Side-chain preferences of a minibinder against a Devosia Knr4/Smi1-like protein

The surface covered by the binder consisted mostly of strands and loops, in which aromatic and aliphatic side chains lay among serines, glycines and several charged residues. It belonged to a Knr4/Smi1-like domain-containing protein from an unclassified Devosia. All structures described here were predicted, and every binding outcome was computed from them rather than measured.

Target sequence: MVTFFDPGPELDGAGGQRLERALGHALPGDYGAFLRSHNGGRPEPCYVPIPDFPGGIVDVQVLLGWGAKPQSSDIRWALPEVRARFPDDTLLPIAWDSSGNLFVLRFDDGRATAVEYADLLARPAEFHFVALSFTAFVNSLRSVPYS

Starting sequence of the 94-residue minibinder: STDERIAAKGDRFFDGLRRAARENRRYARRLIRRFIRKLLSLLDVPPAPAPADPDAPGPDEENVERLRRAAGRSPVLSAVAAVVLALVAYFFRR

Computed backbone of the complex, before any changes:
Amino acid sequence: MVTFFDPGPELDGAGGQRLERALGHALPGDYGAFLRSHNGGRPEPCYVPIPDFPGGIVDVQVLLGWGAKPQSSDIRWALPEVRARFPDDTLLPIAWDSSGNLFVLRFDDGRATAVEYADLLARPAEFHFVALSFTAFVNSLRSVPYS
Amino acid sequence: STDERIAAKGDRFFDGLRRAARENRRYARRLIRRFIRKLLSLLDVPPAPAPADPDAPGPDEENVERLRRAAGRSPVLSAVAAVVLALVAYFFRR
Repeated sequence: MVTFFDPGPELDGAGGQRLERALGHALPGDYGAFLRSHNGGRPEPCYVPIPDFPGGIVDVQVLLGWGAKPQSSDIRWALPEVRARFPDDTLLPIAWDSSGNLFVLRFDDGRATAVEYADLLARPAEFHFVALSFTAFVNSLRSVPYS
Repeated sequence: STDERIAAKGDRFFDGLRRAARENRRYARRLIRRFIRKLLSLLDVPPAPAPADPDAPGPDEENVERLRRAAGRSPVLSAVAAVVLALVAYFFRR
């Protein structure tokens, strides 16, 4: 079971619609449910395996929310930054790790297709597959970085 | 601003390191090395190439020195860098 500490502000229906309008796509139902119930937060357990990333695991420091505090946890702040950096992709920022790298939901043909980890320290930035859905991503979280 | 970005990334790093420090020295060392590279990137100081082994035992001494030289550029950076350099001394001691 994953607990989300320090959740974001309650997200009403208008807030969810504003996010979808800003993104340009409907949210997948599982991620939408997360936003309605928590709208961000710090997960425990927090470590996620990423098999094709060197070292194979990273932490999820924070999941982003619409209107969350501090500003760096706020999708309204993160989404324009990701769009500017990756203008040829459709990506929704959903989390940061502790080193300043990013987890995203990738959209193809208007549908969320994967959770990916963006290594922003690589030149050029590299994307690594994490999970097929937000639910699978959350279910992959574990309590130790190595076993 | 650059200072705001440094402070925000610093807060995230320190929270993540606090979580990791009691459980896994290897992961804590990885976070420290990667965060030094992140700080240099935010300052437009080219970091030296990362070691091929992400679990190399050393603190990436060239990037530590680049951070030390850059730290005086602002009060926010000086504060964050001072804490990071103390963490290098602690986590990479024998």

The binder met this surface mainly through its first two helices. Each trial was compared with the parent sequence, meaning the best design up to that point. All substitutions were made in the binder.

Trial 1 introduced F13W, and predicted affinity was much lower. F13, in the first helix, had only grazed target S98, and the tryptophan variant could not be placed reliably on the target. The larger indole ring may have been hard to accommodate, although so slight an original contact explained little.

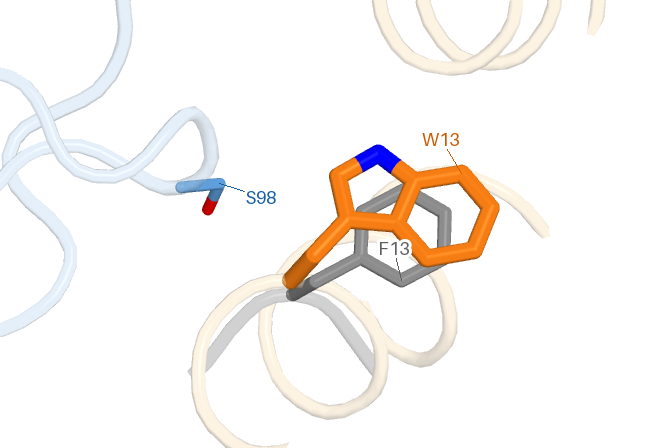
F13W near target S98, with the old side chain in gray, the new one in orange and target residues in blue. Here and below, any dashes link polar atoms that lie close in one sampled model; the discussion ignores those that don't recur across predictions.

In trial 2, A20I/N24E/R26V was predicted to be strongly deleterious. Binder A20 had lain at the edge of target Y47, the loop residue N24 against target P145 and Y146, and R26 of the second helix against target Y146. No dependable complex emerged, and the effects of added bulk, a new negative charge and a shortened side chain could not be separated.

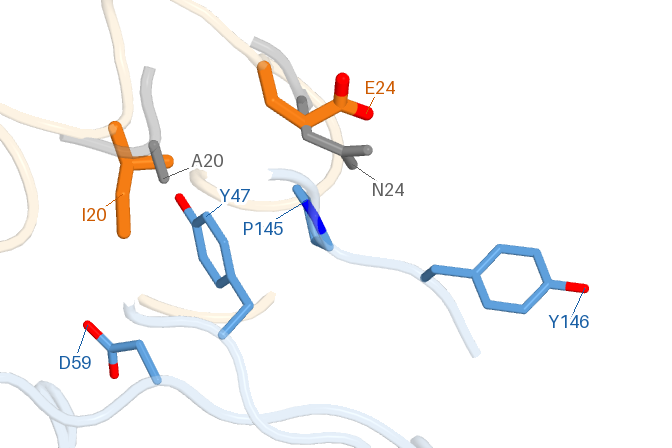
N24E and A20I with target Y47, D59, P145 and Y146.

Trial 3 made A8I/K9R/E23H in the first helix and gave much higher predicted affinity. Where K9 had scarcely reached target W96 and G100, arginine rested against both, plausibly because its flat guanidinium group suits an aromatic ring and exposed backbone. I8 remained as marginal to target S72 as alanine had been, and H23 made no consistent contact in place of the glutamate's faint ones with target Y47 and S143. Binder D15 also gained a hydrogen bond to target Q61. No substitution could be credited alone, and all three entered the parent sequence.

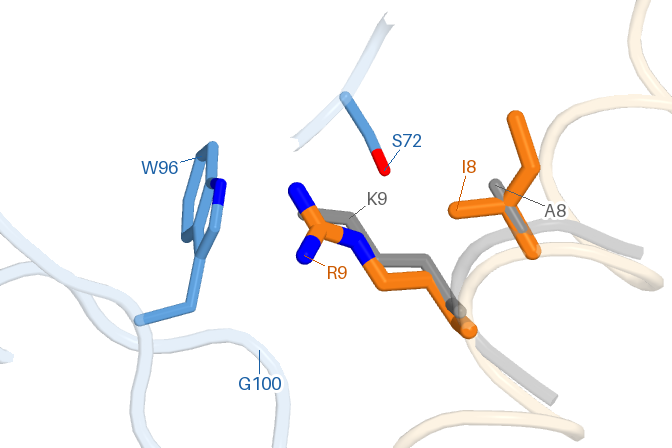
K9R and A8I with target S72, W96 and G100.

With R30K/L31G in trial 4, predicted affinity fell sharply. In the second helix, R30 had hydrogen-bonded to the backbone of target G55, and L31 had leaned on target S98. The variant's position on the target was uncertain. Lysine offers fewer hydrogen-bonding options, while glycine removes a side chain and tends to destabilize helices, so either might have been responsible.

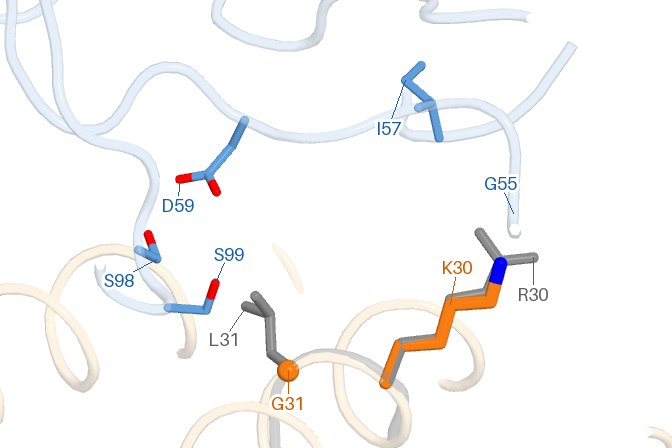
R30K and L31G laid onto the earlier design's pose, with target G55, I57, D59, S98 and S99.

The pair K38R/D44G, in trial 5, was predicted to be beneficial. K38 of the second helix had only brushed target S99, G100 and L121. Arginine hydrogen-bonded to target N101 and the backbone of S99 and G100, and lay against G100 and L121. Binder H23 also came to rest on target P145. Because binder loop position 44 made no lasting contact as either residue, the arginine and its multiple donors were the likelier cause, though not an isolated one. Both substitutions were carried forward.

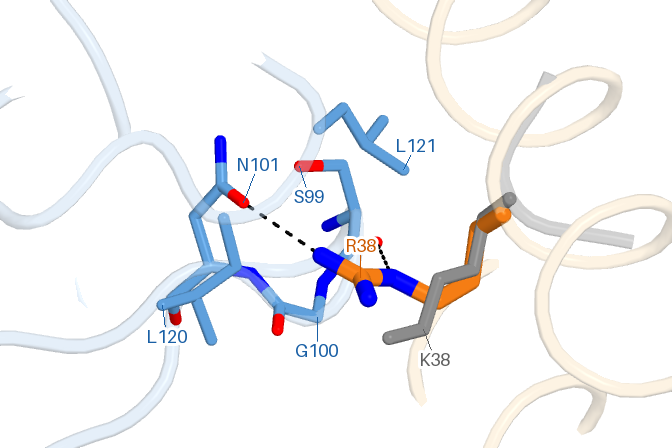
K38R with target S99, G100, N101, L120 and L121.

Trial 6, R9I/H23Y/R38E, led to far lower predicted affinity. It replaced the side chains facing target W96, P145 and the S99–N101 loop, and no reliable binding mode was found. Glutamate cannot donate the hydrogen bonds that R38 probably made to backbone carbonyls, but the other two substitutions may also have contributed.

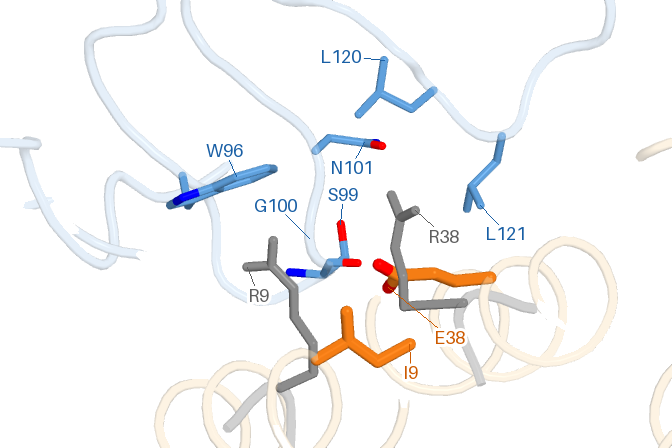
R38E and R9I with target W96, S99, G100, N101, L120 and L121.

For N24S alone, in trial 7, predicted affinity was higher. The asparagine, in the loop between the first two helices, had pressed against target P145 and Y146, whereas serine only skimmed them. The contacts therefore did not account for the gain, although a smaller residue may have eased the turn or the approach of its neighbors. S24 joined the parent sequence.

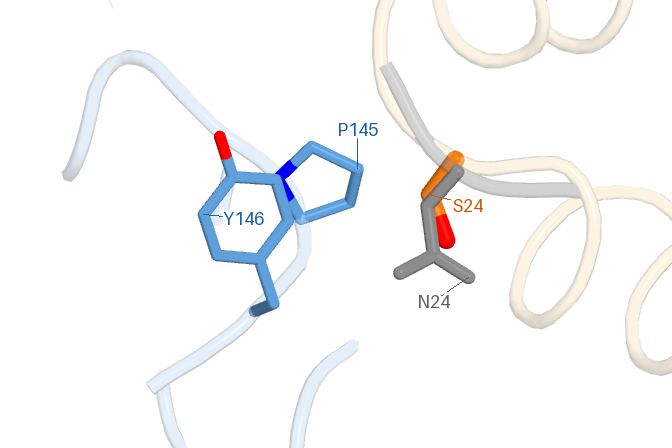
N24S beside target P145 and Y146.

Trial 8 combined I8L/R34E/R38F, which was predicted to be highly deleterious. L8 made fuller contact with target S72, but E34 lost the arginine's contact with target F53 and only grazed S99 and L121. F38 kept target L121 but could form none of the side-chain hydrogen bonds to the S99–N101 loop. New hydrogen bonds from binder R9 to target G100 and from binder H23 to target Y47 apparently did not compensate, and binder R12 lost its bond to target S73.

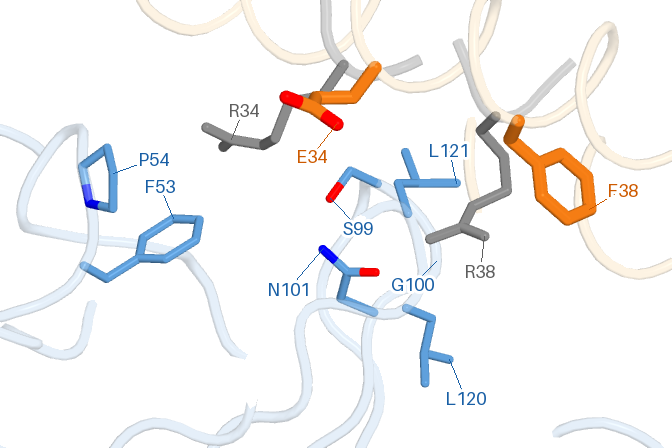
R38F and R34E with target F53, P54, S99, G100, N101, L120 and L121.

R34Y, in trial 9, lowered predicted affinity greatly. The arginine had lain across target F53 and S99, whereas tyrosine met target I57, D59 and S98, and the binder shifted. Binder D15, H23 and Y27 lost their respective contacts with target Q61, V144 and Y47. This suggested that a long, flexible, positive side chain held the helix in register in a way that the rigid ring could not.

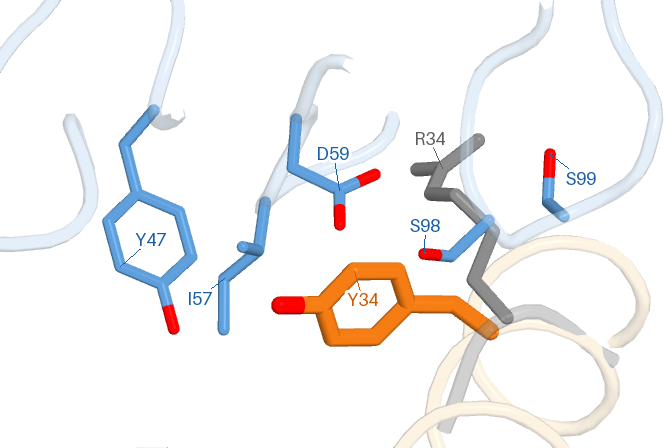
R34Y with target Y47, I57, D59, S98 and S99, the old binder laid onto the new pose.

In trial 10, R37Q/R38K was predicted to be deleterious. Glutamine preserved the contact of position 37 with target L121. Lysine still bonded to the backbone of target G100 but gave up S99, N101 and L121, and binder R34 also left target S99. As lysine retained the charge at position 38, the result pointed to the reach and shape of the guanidinium group, though an effect of R37Q could not be excluded.

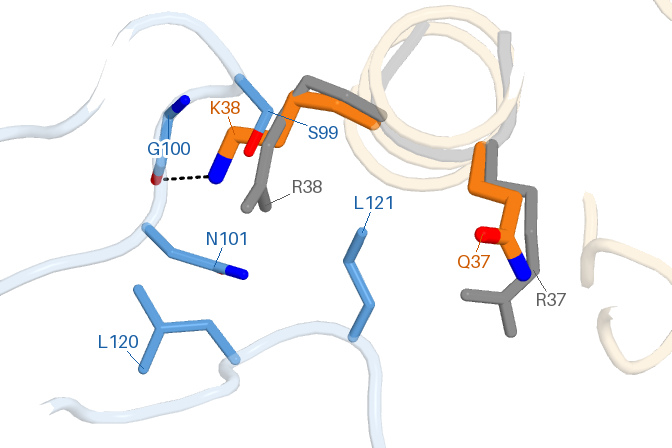
R38K and R37Q with target S99, G100, N101, L120 and L121.

Trial 11 reversed a charge in the first helix with R19D, and predicted affinity was far lower. R19 had formed a salt bridge with target E44, despite lying close to the like-charged target R42. Aspartate lost this bridge and made only glancing contact with target Y47. Binder R9, D15 and H23 lost contacts too, while binder R26 and Y27 picked up target Y146. Pairing with E44 thus seemed to outweigh any repulsion from R42.

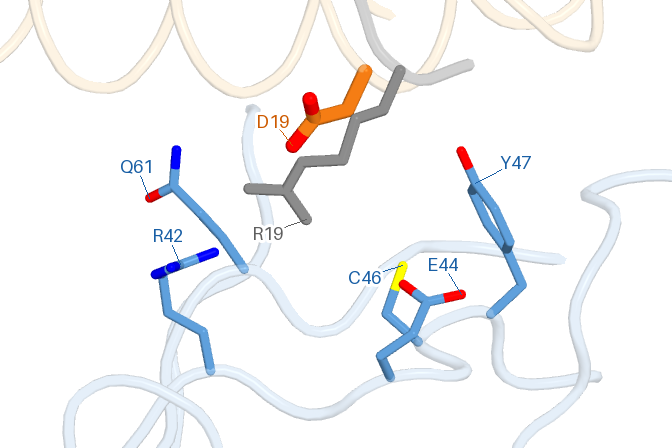
R19D with target R42, E44, C46, Y47 and Q61.

A large drop in predicted affinity followed R19F/A20L in trial 12. The variant had no well-defined placement on the target. Phenylalanine could not replace the salt bridge to target E44, and leucine may have crowded target Y47, against which the small A20 had been nestled.

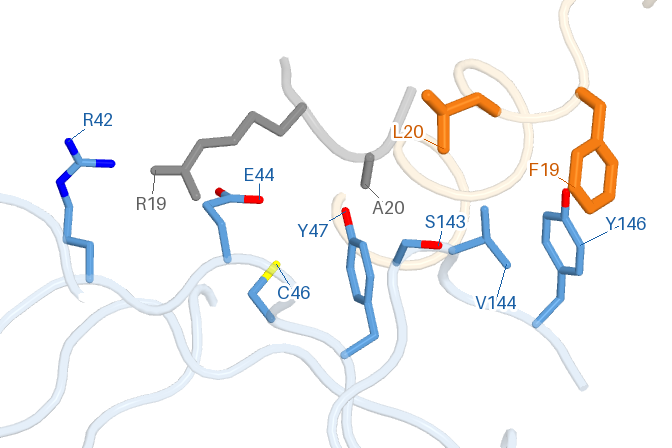
R19F and A20L laid onto the earlier design's pose, with target R42, E44, C46, Y47, S143, V144 and Y146.

Trial 13 applied F13W to the current parent sequence, and it was again predicted to be strongly deleterious. This time a complex was modelled, with tryptophan no more engaged with target S98 than phenylalanine. Binder R30 gained a hydrogen bond to the backbone of target G55, but binder L31 lost target S98 and S99, and binder R9 lost target G100. The larger ring probably disturbed its neighbors while adding nothing itself.

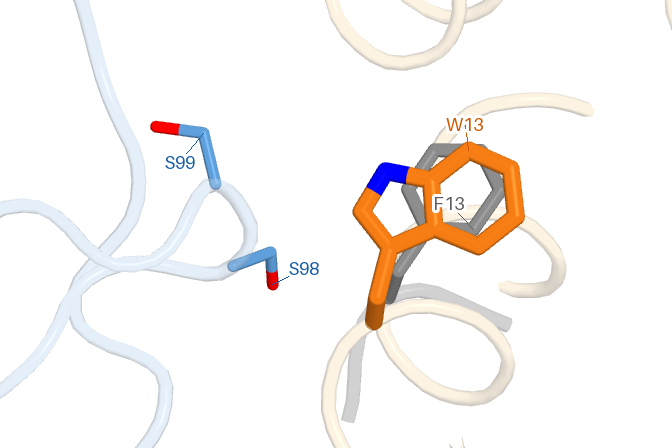
F13W near target S98 and S99.

For R9K/R12N/L31F, in trial 14, predicted affinity was much lower. Binder R12 had lain along target Q61 and hydrogen-bonded to S72 and S73, a span that asparagine was probably too short to cover. The contacts of R9 with target W96 and of L31 with target S98 and S99 were also at stake. With no trustworthy complex, the loss could not be apportioned.

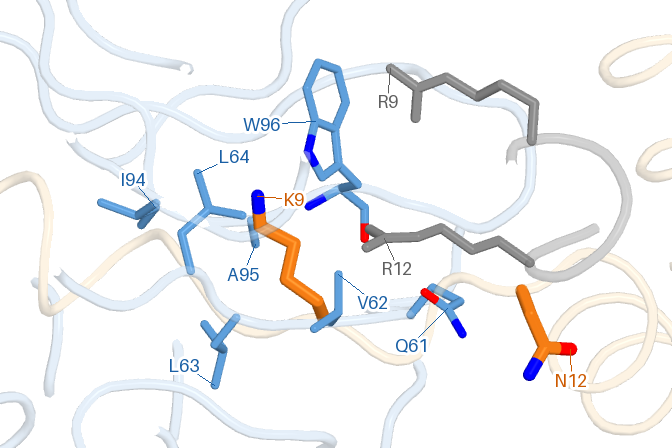
R12N and R9K laid onto the earlier design's pose, with target Q61, V62, L63, L64, I94, A95 and W96.

Trial 15 introduced H23L/Y27R/R37L, a set predicted to be severely deleterious. Y27, in the second helix, had sat among target Y47, I57, V58 and P145 and hydrogen-bonded to the side chain and backbone of D59. H23 had covered target V144 and P145, and R37 target L121. The variant could not be docked with certainty, and loss of the closely fitted tyrosine was a plausible but unproven cause.

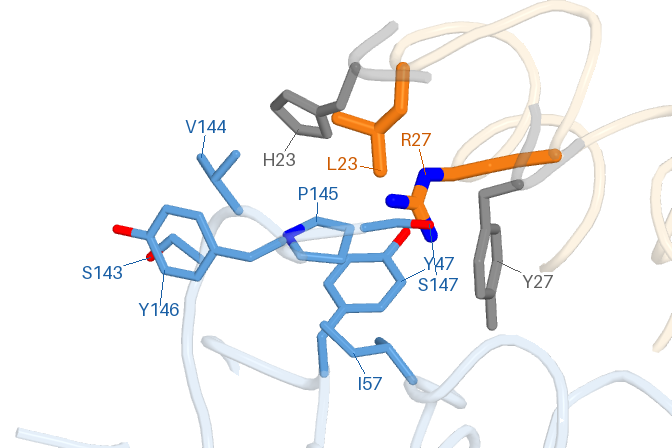
Y27R and H23L with target Y47, I57, S143, V144, P145, Y146 and S147.

Under R19L/R30V/S41L, in trial 16, predicted affinity declined steeply. These substitutions removed the partner of target E44, shortened the side chain facing target G55, and added bulk where binder S41 had just reached target L121 and R123. The binding mode was unresolved, though the result agreed with the other replacements of R19.

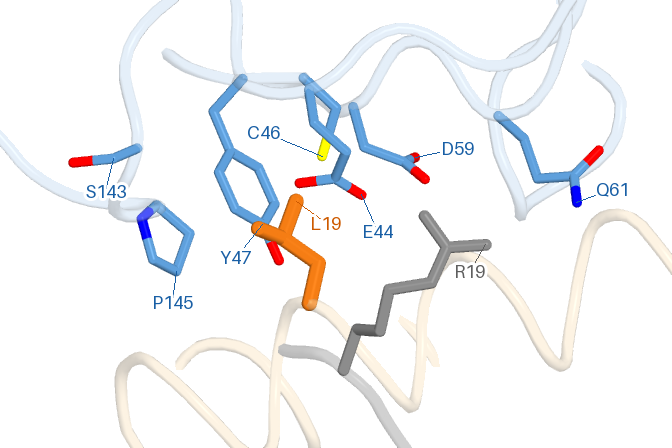
R19L laid onto the earlier design's pose, with target E44, C46, Y47, D59, Q61, S143 and P145.

In trial 17, R30M/R38N gave considerably lower predicted affinity. Methionine maintained the contact with target G55. Asparagine stayed against the target loop and bonded to the backbone of S99, but lacked the hydrogen bonds to G100 and N101. Binder R34 gained a bond to the backbone of target P54, while binder R9 left target W96 and G100. The shorter side chain at position 38 was a likely factor, although R30M also removed a charge.

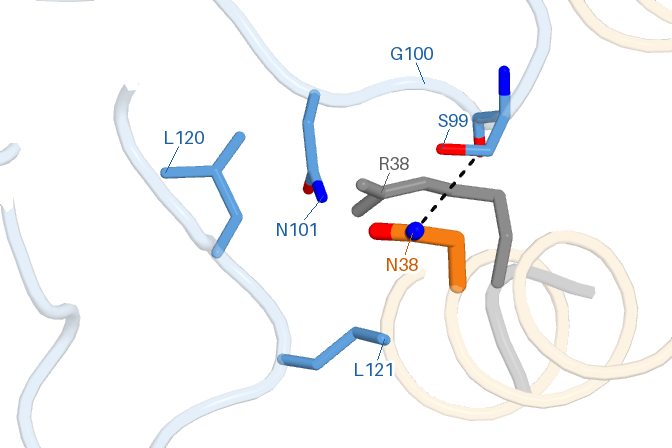
R38N with target S99, G100, N101, L120 and L121.

Trial 18 made the single substitution Y27L, which was predicted to be strongly deleterious. Leucine still touched target Y47 and P145, but lost I57, V58 and the hydrogen bonds to D59. The salt bridge from binder R19 to target E44 and the contact of binder R34 with target F53 also disappeared. Hydrophobic character alone seemed insufficient at a site that used both the ring and the hydroxyl of tyrosine.

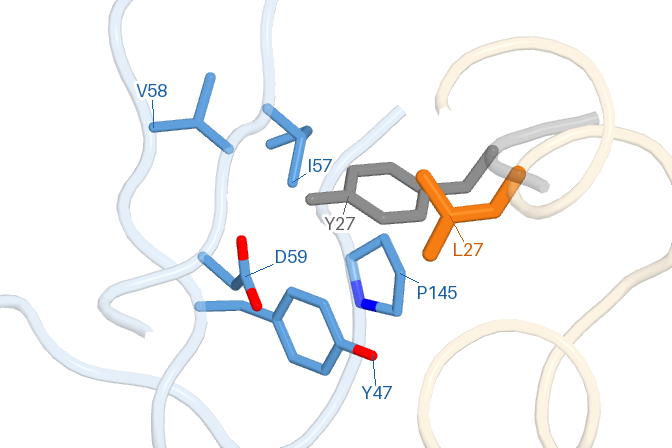
Y27L with target Y47, I57, V58, D59 and P145.

The best design overall was that of trial 7, carrying A8I/K9R/E23H/N24S/K38R/D44G. Its predicted affinity was much higher than that of the starting design, and its interface was modelled with confidence.

Final sequence: STDERIAIRGDRFFDGLRRAARHSRRYARRLIRRFIRRLLSLLGVPPAPAPADPDAPGPDEENVERLRRAAGRSPVLSAVAAVVLALVAYFFRR

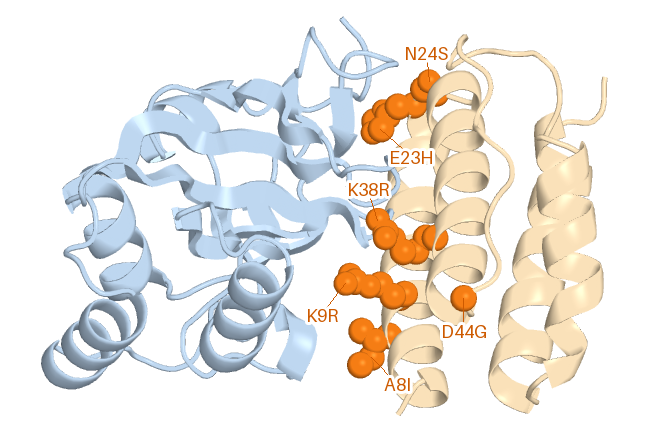
The final complex, with the target in pale blue, the binder in pale orange and side chains that differ from the start as orange spheres.

Taken together, the predictions favored a binder with tyrosine at position 27, to fill the hydrophobic site around target Y47, I57, V58 and P145 and bond to D59, and with arginines on either side of it. Single substitutions supported R19 opposite target E44 and R34 across target F53 and S99. Evidence from combined substitutions favored R38 for the target S99–N101 loop, R9 against target W96 and G100, and R12 for target Q61, S72 and S73. Serine was preferred to asparagine at position 24, while the value of A20, H23, R30, L31 and R37 was never isolated. The predictions argued against tryptophan at position 13, acidic or hydrophobic residues at position 19, leucine at position 27, tyrosine at position 34 and, less directly, any of the tested alternatives to arginine at position 38.